Scientist: How does a nanobody grip a surface that mixes greasy strand residues with charged and polar side chains, which are costly to take out of water? That is the problem posed by the (S)-ureidoglycine aminohydrolase cupin domain-containing protein from Methylobacterium.

The target sequence is: MGSGVRTVDFAGSPRPCKPYRPDPGRIVSGDPAQTVSVAYQSDDGLFSAGTWTCQPGKWHIDFAQNEFVHILEGVVVVTDGDGLAKTYRAGDAFVSPAGFSGTWDVREPVRKYFTLGGPPG

The starting nanobody is: DVQLVESGGGLVQPGGSLRLSCAASGFGVDLFMMGWFRQAPGKEREFIGAINIRVLFKYYAISERGRFTISRDNSKNTLYLQMNSLRPEDTAVYYCAADEYDNSNVYSPESYKYWGQGTLVTVSS

Here is the predicted structure of the unmutated complex.
């Protein structure tokens, strides 16, 4: 059975969507306008990969999925529910486990690769 | 102001299929997320699936994987739910939901501002 399954390049991803924003009630400061381009999503929706951008701003996040992040450009400070802040810059990678609750504070315009896995546990 | 109207519900035999539609109208702003929930008598609303309509990211409840498929027709501003291999346990009122913003938790009813009135699906012999 020839599957025809091949690798998917991020470089060939669709044009980014028009900008969107967090719920205004979650925004702490700035105008964190965001875009996303989907490189791949499995048919069952259990795995997604793409590129995301965000303009400077800070907002509250309650994130339901596991996320792998590779920062390509910019600076973001991620603060968890206990108040621990970590700064991520170009070249850094991290995982945001499902259930993360805290803030993202984009200090310089961010571009990241990401993958998303699993429905919430 | 946004209005959501579900249609396509009805009586179907076990093992059958139905396609539900949700027509969205009256928009003053772009919607970001649309989804389907259901509520059986005496139970809480249950997430079925959702779609980020900007980039067509799809989300499904694990229990419904493989049986239900969400799709959207941009030309008609309509969200669809294709339901296959229906079982008596699928009997419920099916609701369309939508929101303007990224609320991060697409699986929760509290993440959706707009709701339709529902369409009844009955799976019975």
């Amino acid at each position: 059975m020839g599957s025809g399954v091949r690798t998917v390049d991020f470089a060939g991803s669709p044009r980014p969507c028009k900008p969107y924003r967090p719920d205004p009630g979650r925004i702490v400061s700035g105008d964190p306008a965001q875009t996303v381009s989907v490189a791949y999503q499995s048919d069952d929706g259990l795995f997604s990969a793409g590129t995301w951008t965000c303009q400077p701003g800070k907002w509250h996040i309650d994130f339901a999925q596991n996320e792998f992040v590779h920062i390509l450009e910019g600076v973001v400070v991620v603060t968890d529910g206990d108040g621990l802040a970590k700064t991520y810059r170009a070249g850094d990678a991290f995982v945001s486990p499902a259930g993360f609750s805290g803030t993202w504070d984009v200090r310089e315009p961010v571009r990241k690769y990401f993958t998303l896995g699993g429905p919430p546990g | 102001d946004v209005q959501l109207v579900e249609s396509g519900g009805g009586l179907v035999q076990p093992g059958g299929s139905l396609r539900l539609s949700c027509a969205a109208s009256g928009f003053g702003v772009d919607l970001f997320m649309m989804g389907w929930f259901r509520q059986a008598p005496g139970k809480e609303r249950e997430f079925i699936g959702a779609i980020n309509i900007r980039v067509l990211f799809k989300y499904y409840a694990i229990s419904e994987r493989g049986r239900f498929t969400i799709s959207r027709d941009n030309s008609k501003n309509t969200l669809y739910l294709q339901m296959n291999s229906l079982r008596p346990e699928d009997t419920a009122v099916y609701y369309c939901a939508a929101d303007e913003y990224d609320n991060s938790n697409v699986y929760s009813p509290e993440s959706y501002k707009y709701w339709g009135q529902g369409t009844l699906v009955t799976v019975s012999s």

Colleague: The structures and effects we discuss are expectations from a prediction model, not measurements, and real binding may differ. Numbering runs sequentially along each chain rather than by an antibody scheme.

Scientist: Would R54I, in CDR2, strengthen how the binder grips the target?

Colleague: Yes, it strengthens predicted binding. Binder Arg54 rests against target Cys17 and hydrogen-bonds to the backbone of Lys18 and Pro19. Isoleucine gives up those bonds and lies against Cys17 and Lys18, while binder Val55 loses touch with target Cys17 and Val38. A compact nonpolar group may be cheaper to bury against this loop than a flexible charged one. R54I enters the parent sequence, our best design so far.

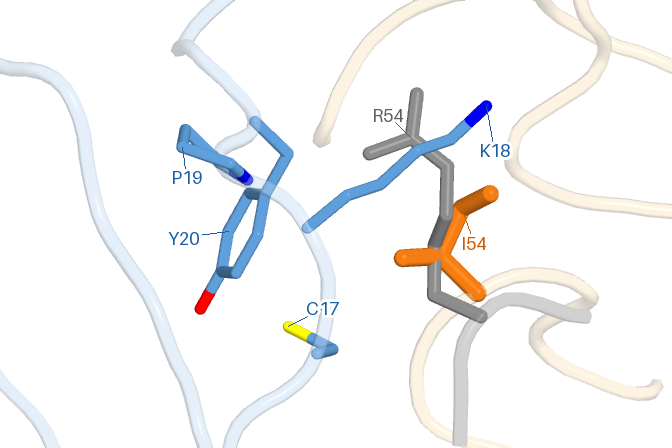
R54I is shown beside target Cys17, Lys18, Pro19 and Tyr20, with the old side chain gray, the new one orange and target residues blue. Throughout, dashed lines are the polar contacts of just the one model drawn; only those that persist from model to model count as bonds in the text.

Scientist: Does Y101T, in CDR3, tend to improve or spoil binding?

Colleague: It tends to spoil it badly in the model. Binder Tyr101 covers target Asp23 and Pro24, where a loop meets a helix. The mutant cannot be placed reliably, so its contacts are unknown, but threonine is probably too small to replace a ring lying against proline.

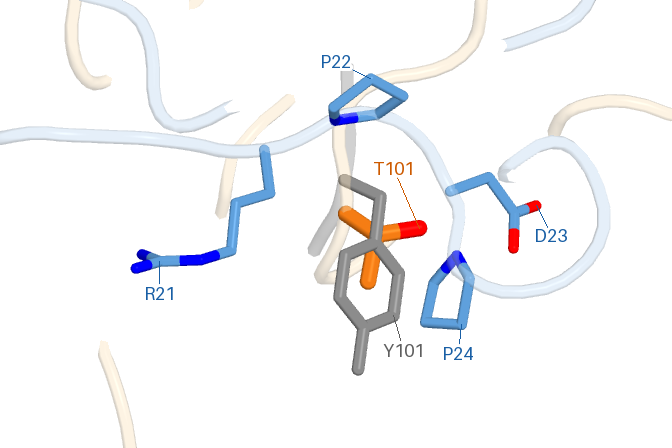
Y101T is shown with target Arg21, Pro22, Asp23 and Pro24.

Scientist: What does V55D, in CDR2, do to the strength of the complex?

Colleague: It is predicted to weaken it greatly. Binder Val55 meets Val36 on a target strand, and the mutant has no dependable docked structure. I suspect the cost of pushing a carboxylate against a nonpolar surface.

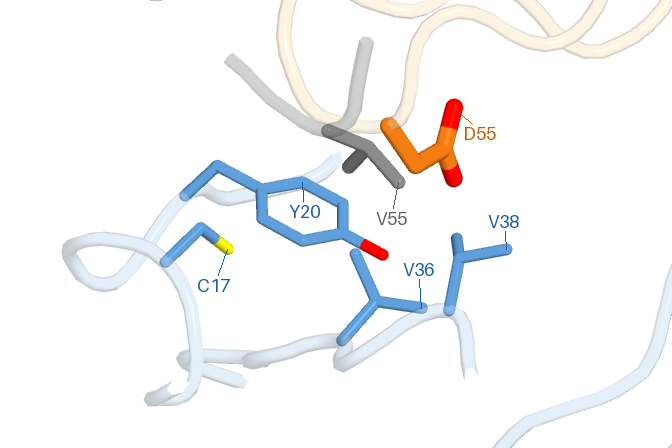
V55D is shown with target Cys17, Tyr20, Val36 and Val38.

Scientist: Is L56G, next door, likely to harm binding?

Colleague: No, the prediction is a benefit. Leucine and glycine both only graze target Gln41, but binder Val55 gains a contact with target Tyr20. Glycine may let CDR2 settle more comfortably while sacrificing a side chain that contributes little. L56G joins R54I in the parent sequence.

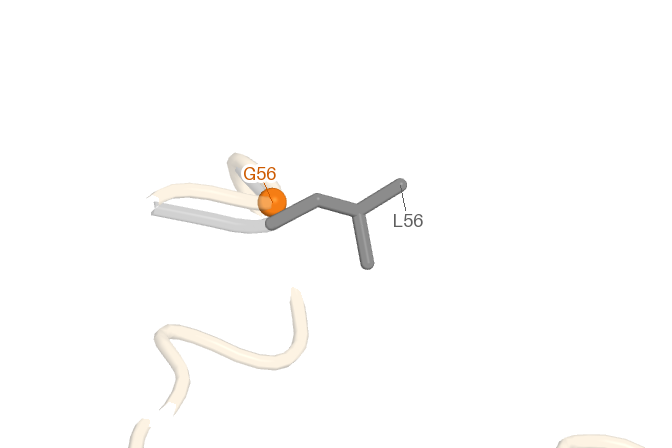
L56G is shown with no target residue near enough to draw.

Scientist: Relative to that parent sequence, would F57Y raise or lower binding?

Colleague: Lower it sharply, the model suggests. Binder Phe57, in CDR2, sits among target strand residues Val38, Gln41, Ser48 and Phe114. Tyrosine hydrogen-bonds to Ser48 and reaches Leu116, but leaves Val38 and Phe114. Other contacts reshuffle, with binder Ile54 and Val55 losing target Lys18 and Tyr20. The hydroxyl seems to displace the ring at a cost its hydrogen bond cannot repay.

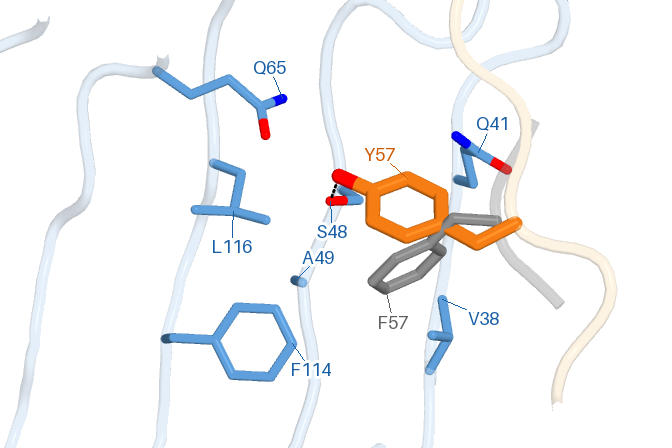
F57Y is shown with target Val38, Gln41, Ser48, Phe114 and Leu116.

Scientist: Would S111N, in CDR3, tighten the grip?

Colleague: No, predicted binding stays roughly where it is. Binder Ser111 has no steady partner, and asparagine merely brushes target Arg26. Binder Asn103 gains a hydrogen bond to that arginine, without evident benefit. The parent sequence keeps serine.

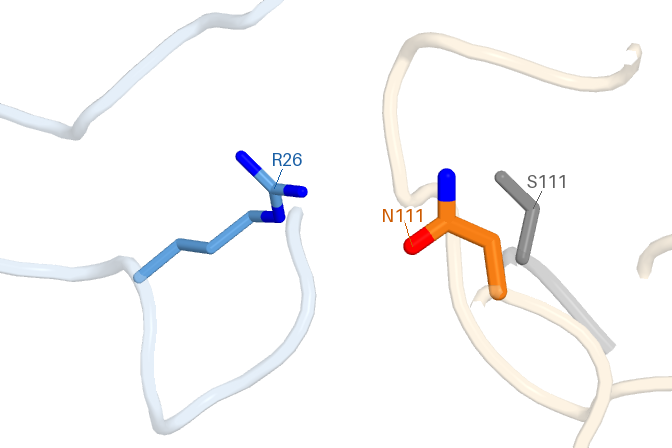
S111N is shown with target Arg26.

Scientist: Does Y59L, in CDR2, tend to help or spoil binding?

Colleague: It is expected to spoil it severely. Leucine makes fuller contact with target Gln65 than tyrosine does, yet binder Ile54 and Val55 lose target Lys18 and Tyr20. Perhaps the tyrosine supports the loop's shape, so a residue can matter despite little direct contact.

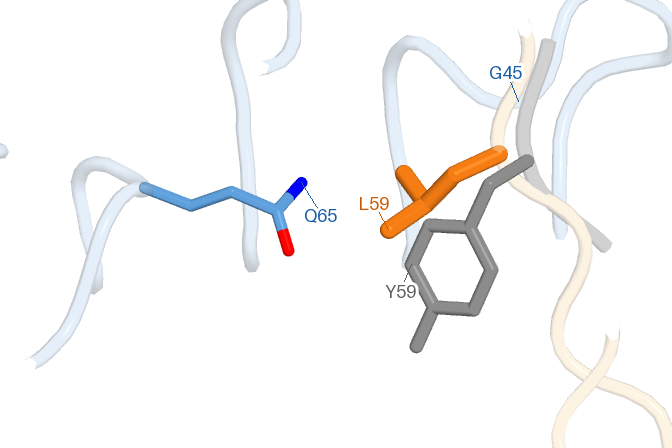
Y59L is shown with target Gly45 and Gln65.

Scientist: What does F32Y/S108K do to the strength of the complex?

Colleague: It strengthens the modelled complex. In CDR1, either ring at position 32 leans on target Tyr20. In CDR3, Ser108 has no lasting contact, whereas lysine forms a salt bridge with target Asp62. Binder Asn105 also gains a backbone hydrogen bond with Asp62, binder Ser104 meets target Ile61, and binder Asn103 bonds to target Arg26. The charge pair may anchor CDR3, but neither mutation is tested alone, so neither gets the credit. Both enter the parent sequence.

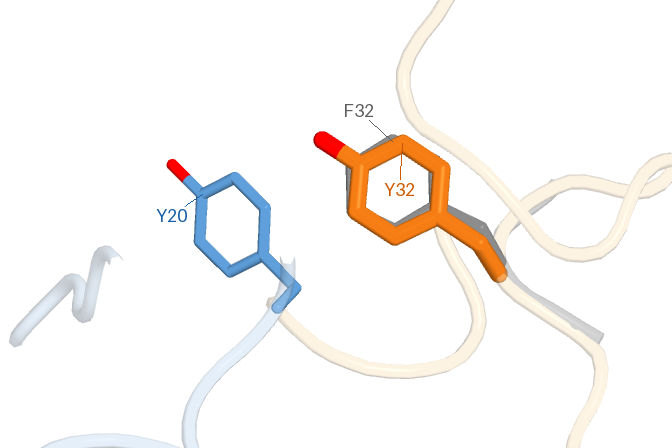
F32Y is shown with target Tyr20.

Scientist: Is F57Y/N103Q likely to be harmful?

Colleague: Yes, very harmful by prediction. Binder Phe57 now also touches target Val36, and tyrosine loses both that residue and Phe114. In CDR3, glutamine keeps Asn103's contacts with target Asp23 and Arg26 and adds a hydrogen bond to Asp23. The earlier single mutant makes tyrosine the suspect, though glutamine's own effect is unknown.

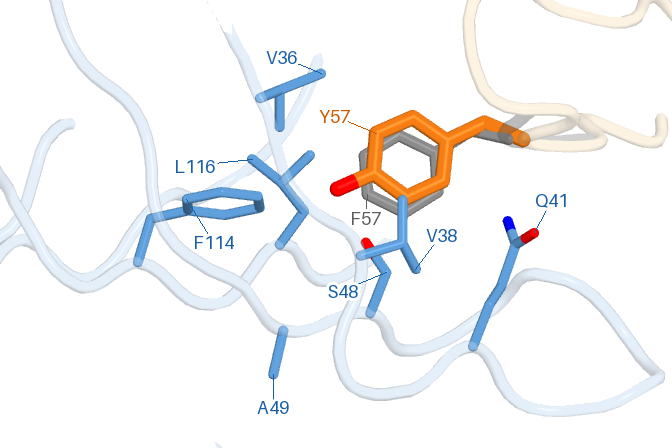
F57Y is shown with target Val36, Val38, Gln41, Ser48 and Phe114.

Scientist: Would G56L/F57L be expected to raise or lower binding?

Colleague: Lower it, most likely, on these predictions. Restored binder Leu56 only skims target Gln41, as glycine does. Binder Leu57 keeps target Val38 and Gln41 but loses Val36, Ser48 and Phe114. Leucine apparently cannot span this patch as the ring does, although losing the glycine may also contribute.

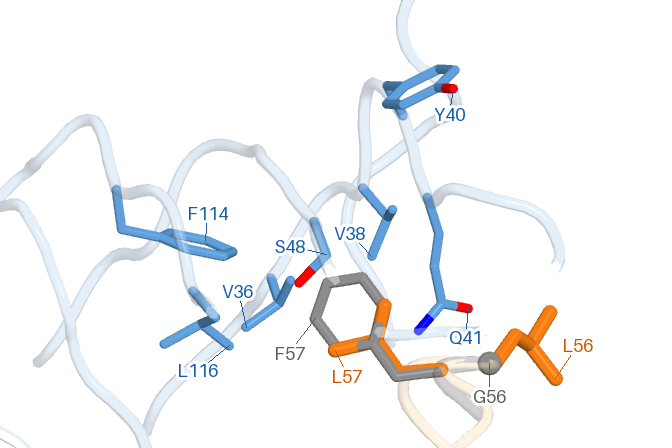
G56L/F57L is shown with target Val36, Val38, Gln41, Ser48 and Phe114.

Scientist: Would F57Y alone strengthen the grip of the current parent sequence?

Colleague: No, it greatly weakens the computed grip. Tyrosine holds target Val38 and Gln41 but gives up Val36, Ser48 and Phe114, and binder Val55 loses target Tyr20. The added hydroxyl is thus enough to do harm without N103Q, plausibly because it unseats the ring.

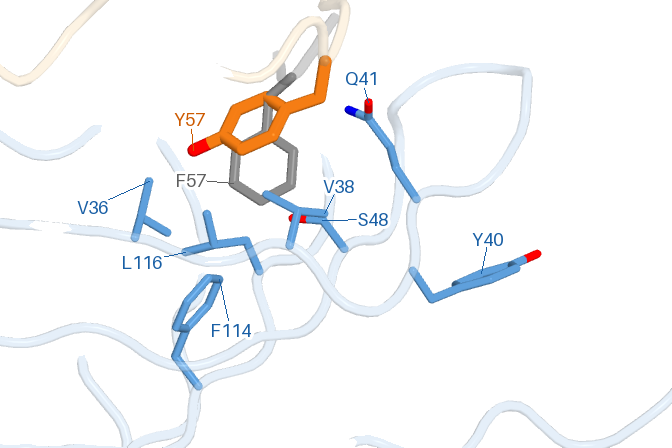
F57Y is shown with target Val36, Val38, Tyr40, Gln41, Ser48 and Phe114.

Scientist: Does N103D tend to improve or spoil binding?

Colleague: It tends to spoil predicted binding. Binder Asn103 touches target Asp23 and hydrogen-bonds to Arg26. Aspartate makes a salt bridge with that arginine, but also brings a negative charge close to Asp23. Further along CDR3, Asn105 and Lys108 lose their bonds to target Asp62. Repulsion and a shifted loop probably outweigh the new pair.

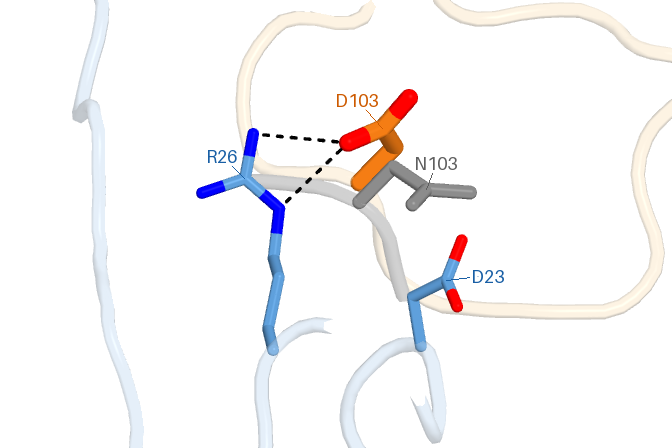
N103D is shown with target Asp23 and Arg26.

Scientist: What does S104R do to the complex?

Colleague: It weakens it in the model. Binder Ser104 nestles against target Ile61 and Asp62, while arginine contacts Ile61 and Phe63. Binder Asp102 loses its backbone hydrogen bond with target Asp23, and binder Asn103 loses contact there too. The larger side chain may lever CDR3 away from that loop.

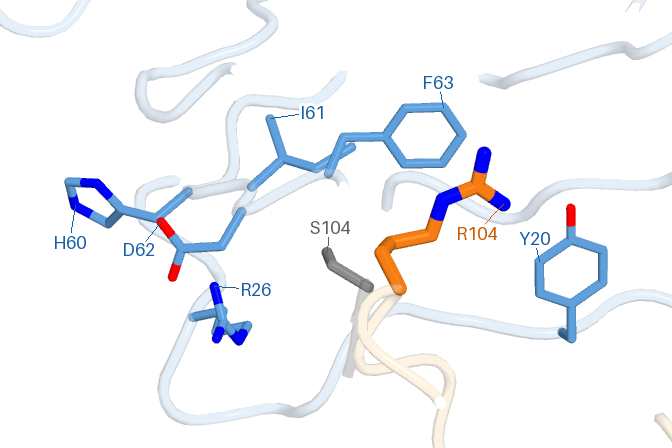
S104R is shown with target Tyr20, Arg26, Ile61, Asp62 and Phe63.

Scientist: Is V55D likely to be harmful in the present parent sequence?

Colleague: Yes, the expected harm is large. Binder Val55 touches target Tyr20 and Val36, whereas aspartate lies against Val36 and Val38, neither of which can compensate its charge. Binder Ile54 and Phe57 also lose target Lys18 and Val36, respectively. That fits the burial penalty suggested earlier.

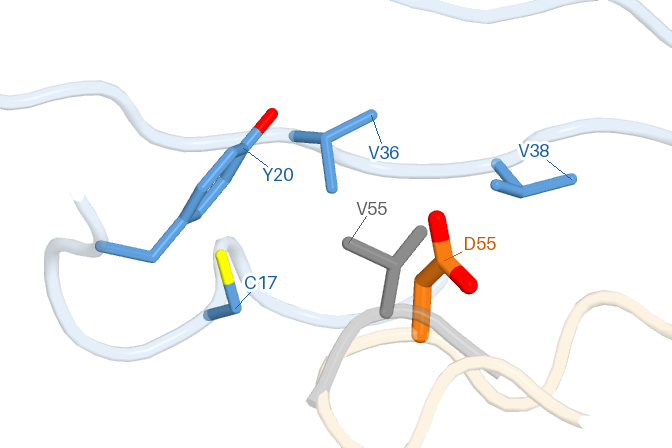
V55D is shown beside target Cys17, Tyr20, Val36 and Val38.

Scientist: Would D30Y, in CDR1, raise or lower binding?

Colleague: Lower it, according to the prediction. Binder Asp30 forms a salt bridge with target Lys18. Tyrosine lies against the lysine but cannot pair with its charge in the same way, which probably explains part of the loss. Binder Asn103 also loses its contact with target Asp23 and a hydrogen bond to Arg26.

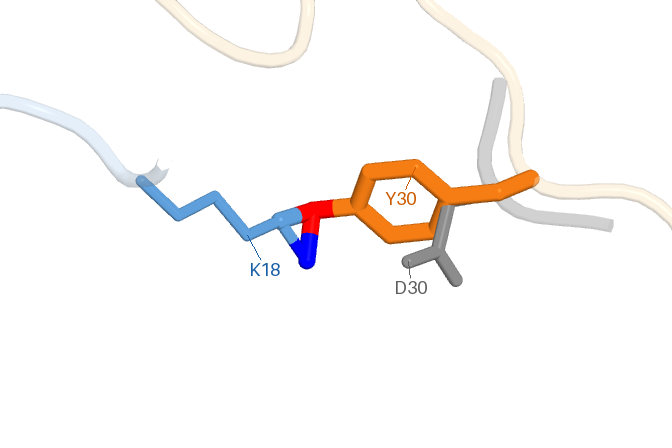
D30Y is shown with target Lys18.

Scientist: Would D102M/S104W, in CDR3, strengthen the grip?

Colleague: No, the modelled grip is far weaker. Methionine keeps binder Asp102's contact with target Tyr20, but the backbone hydrogen bonds to target Arg21 and Asp23 disappear. Tryptophan trades serine's target partners, Ile61 and Asp62, for Val36, Phe63 and Leu116. Binder Tyr101 and Ile62 also lose target Pro22 and Pro119. The added bulk may pull the backbone out of register, though the two effects cannot be separated.

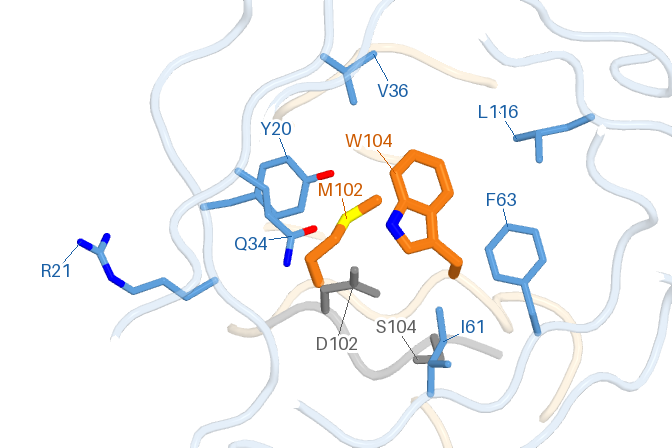
D102M/S104W is shown with target Tyr20, Arg21, Val36, Ile61, Phe63 and Leu116.

Scientist: Does D30W tend to improve or spoil binding?

Colleague: It is predicted to spoil it badly. The salt bridge to target Lys18 goes, and tryptophan hardly reaches the lysine. Binder Asn103 and Asn105 also lose hydrogen bonds to target Arg26 and Asp62. As with tyrosine, aromatic surface seems a poor substitute for charge here.

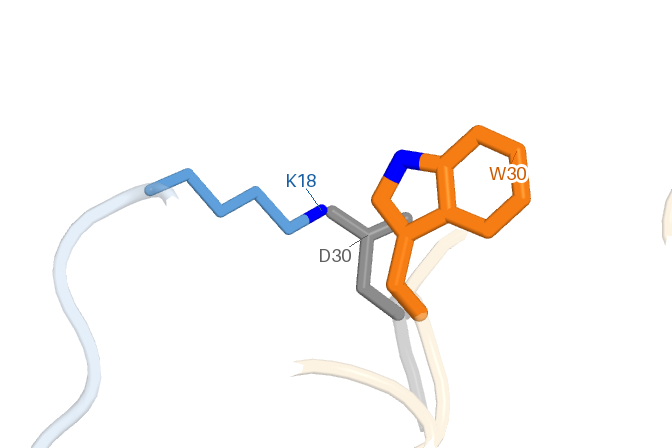
D30W is shown with target Lys18.

Scientist: Which design comes out best overall?

Colleague: The one carrying F32Y/R54I/L56G/S108K. It is predicted to bind far better than the starting nanobody, with a confidently modelled interface.

Its sequence is: DVQLVESGGGLVQPGGSLRLSCAASGFGVDLYMMGWFRQAPGKEREFIGAINIIVGFKYYAISERGRFTISRDNSKNTLYLQMNSLRPEDTAVYYCAADEYDNSNVYKPESYKYWGQGTLVTVSS

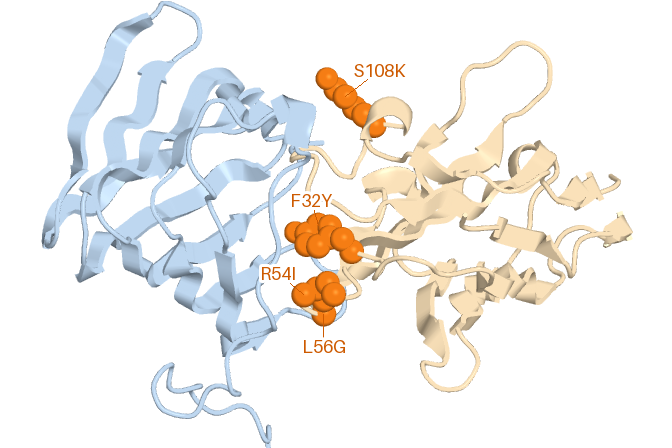
The final complex is shown with the target pale blue, the binder pale orange and the side chains that differ from the start as orange spheres.

Scientist: So what does this target want from a binder?

Colleague: The predictions favor a nonpolar CDR2 face: Ile54 against the target loop around Lys18, Val55 against target Tyr20 and Val36, and Phe57 across the strands bearing Val38 and Phe114. Binder Gly56 and Tyr59 seem to support that arrangement.

Around it, they favor complementary charges, with binder Asp30 facing target Lys18 and binder Lys108 facing target Asp62, although Lys108 is only assessed together with Tyr32. In CDR3, they favor the Tyr101 ring over target Pro22 and Pro24, intact backbone bonds from binder Asp102, a neutral amide at 103 and a small residue at 104.

They disfavor negative charge at binder positions 55 and 103, a hydroxyl on the ring at 57, aromatics at 30, smaller replacements for the tyrosines at 59 and 101, and bulk that gains side-chain contacts at the expense of CDR3's backbone hydrogen bonds.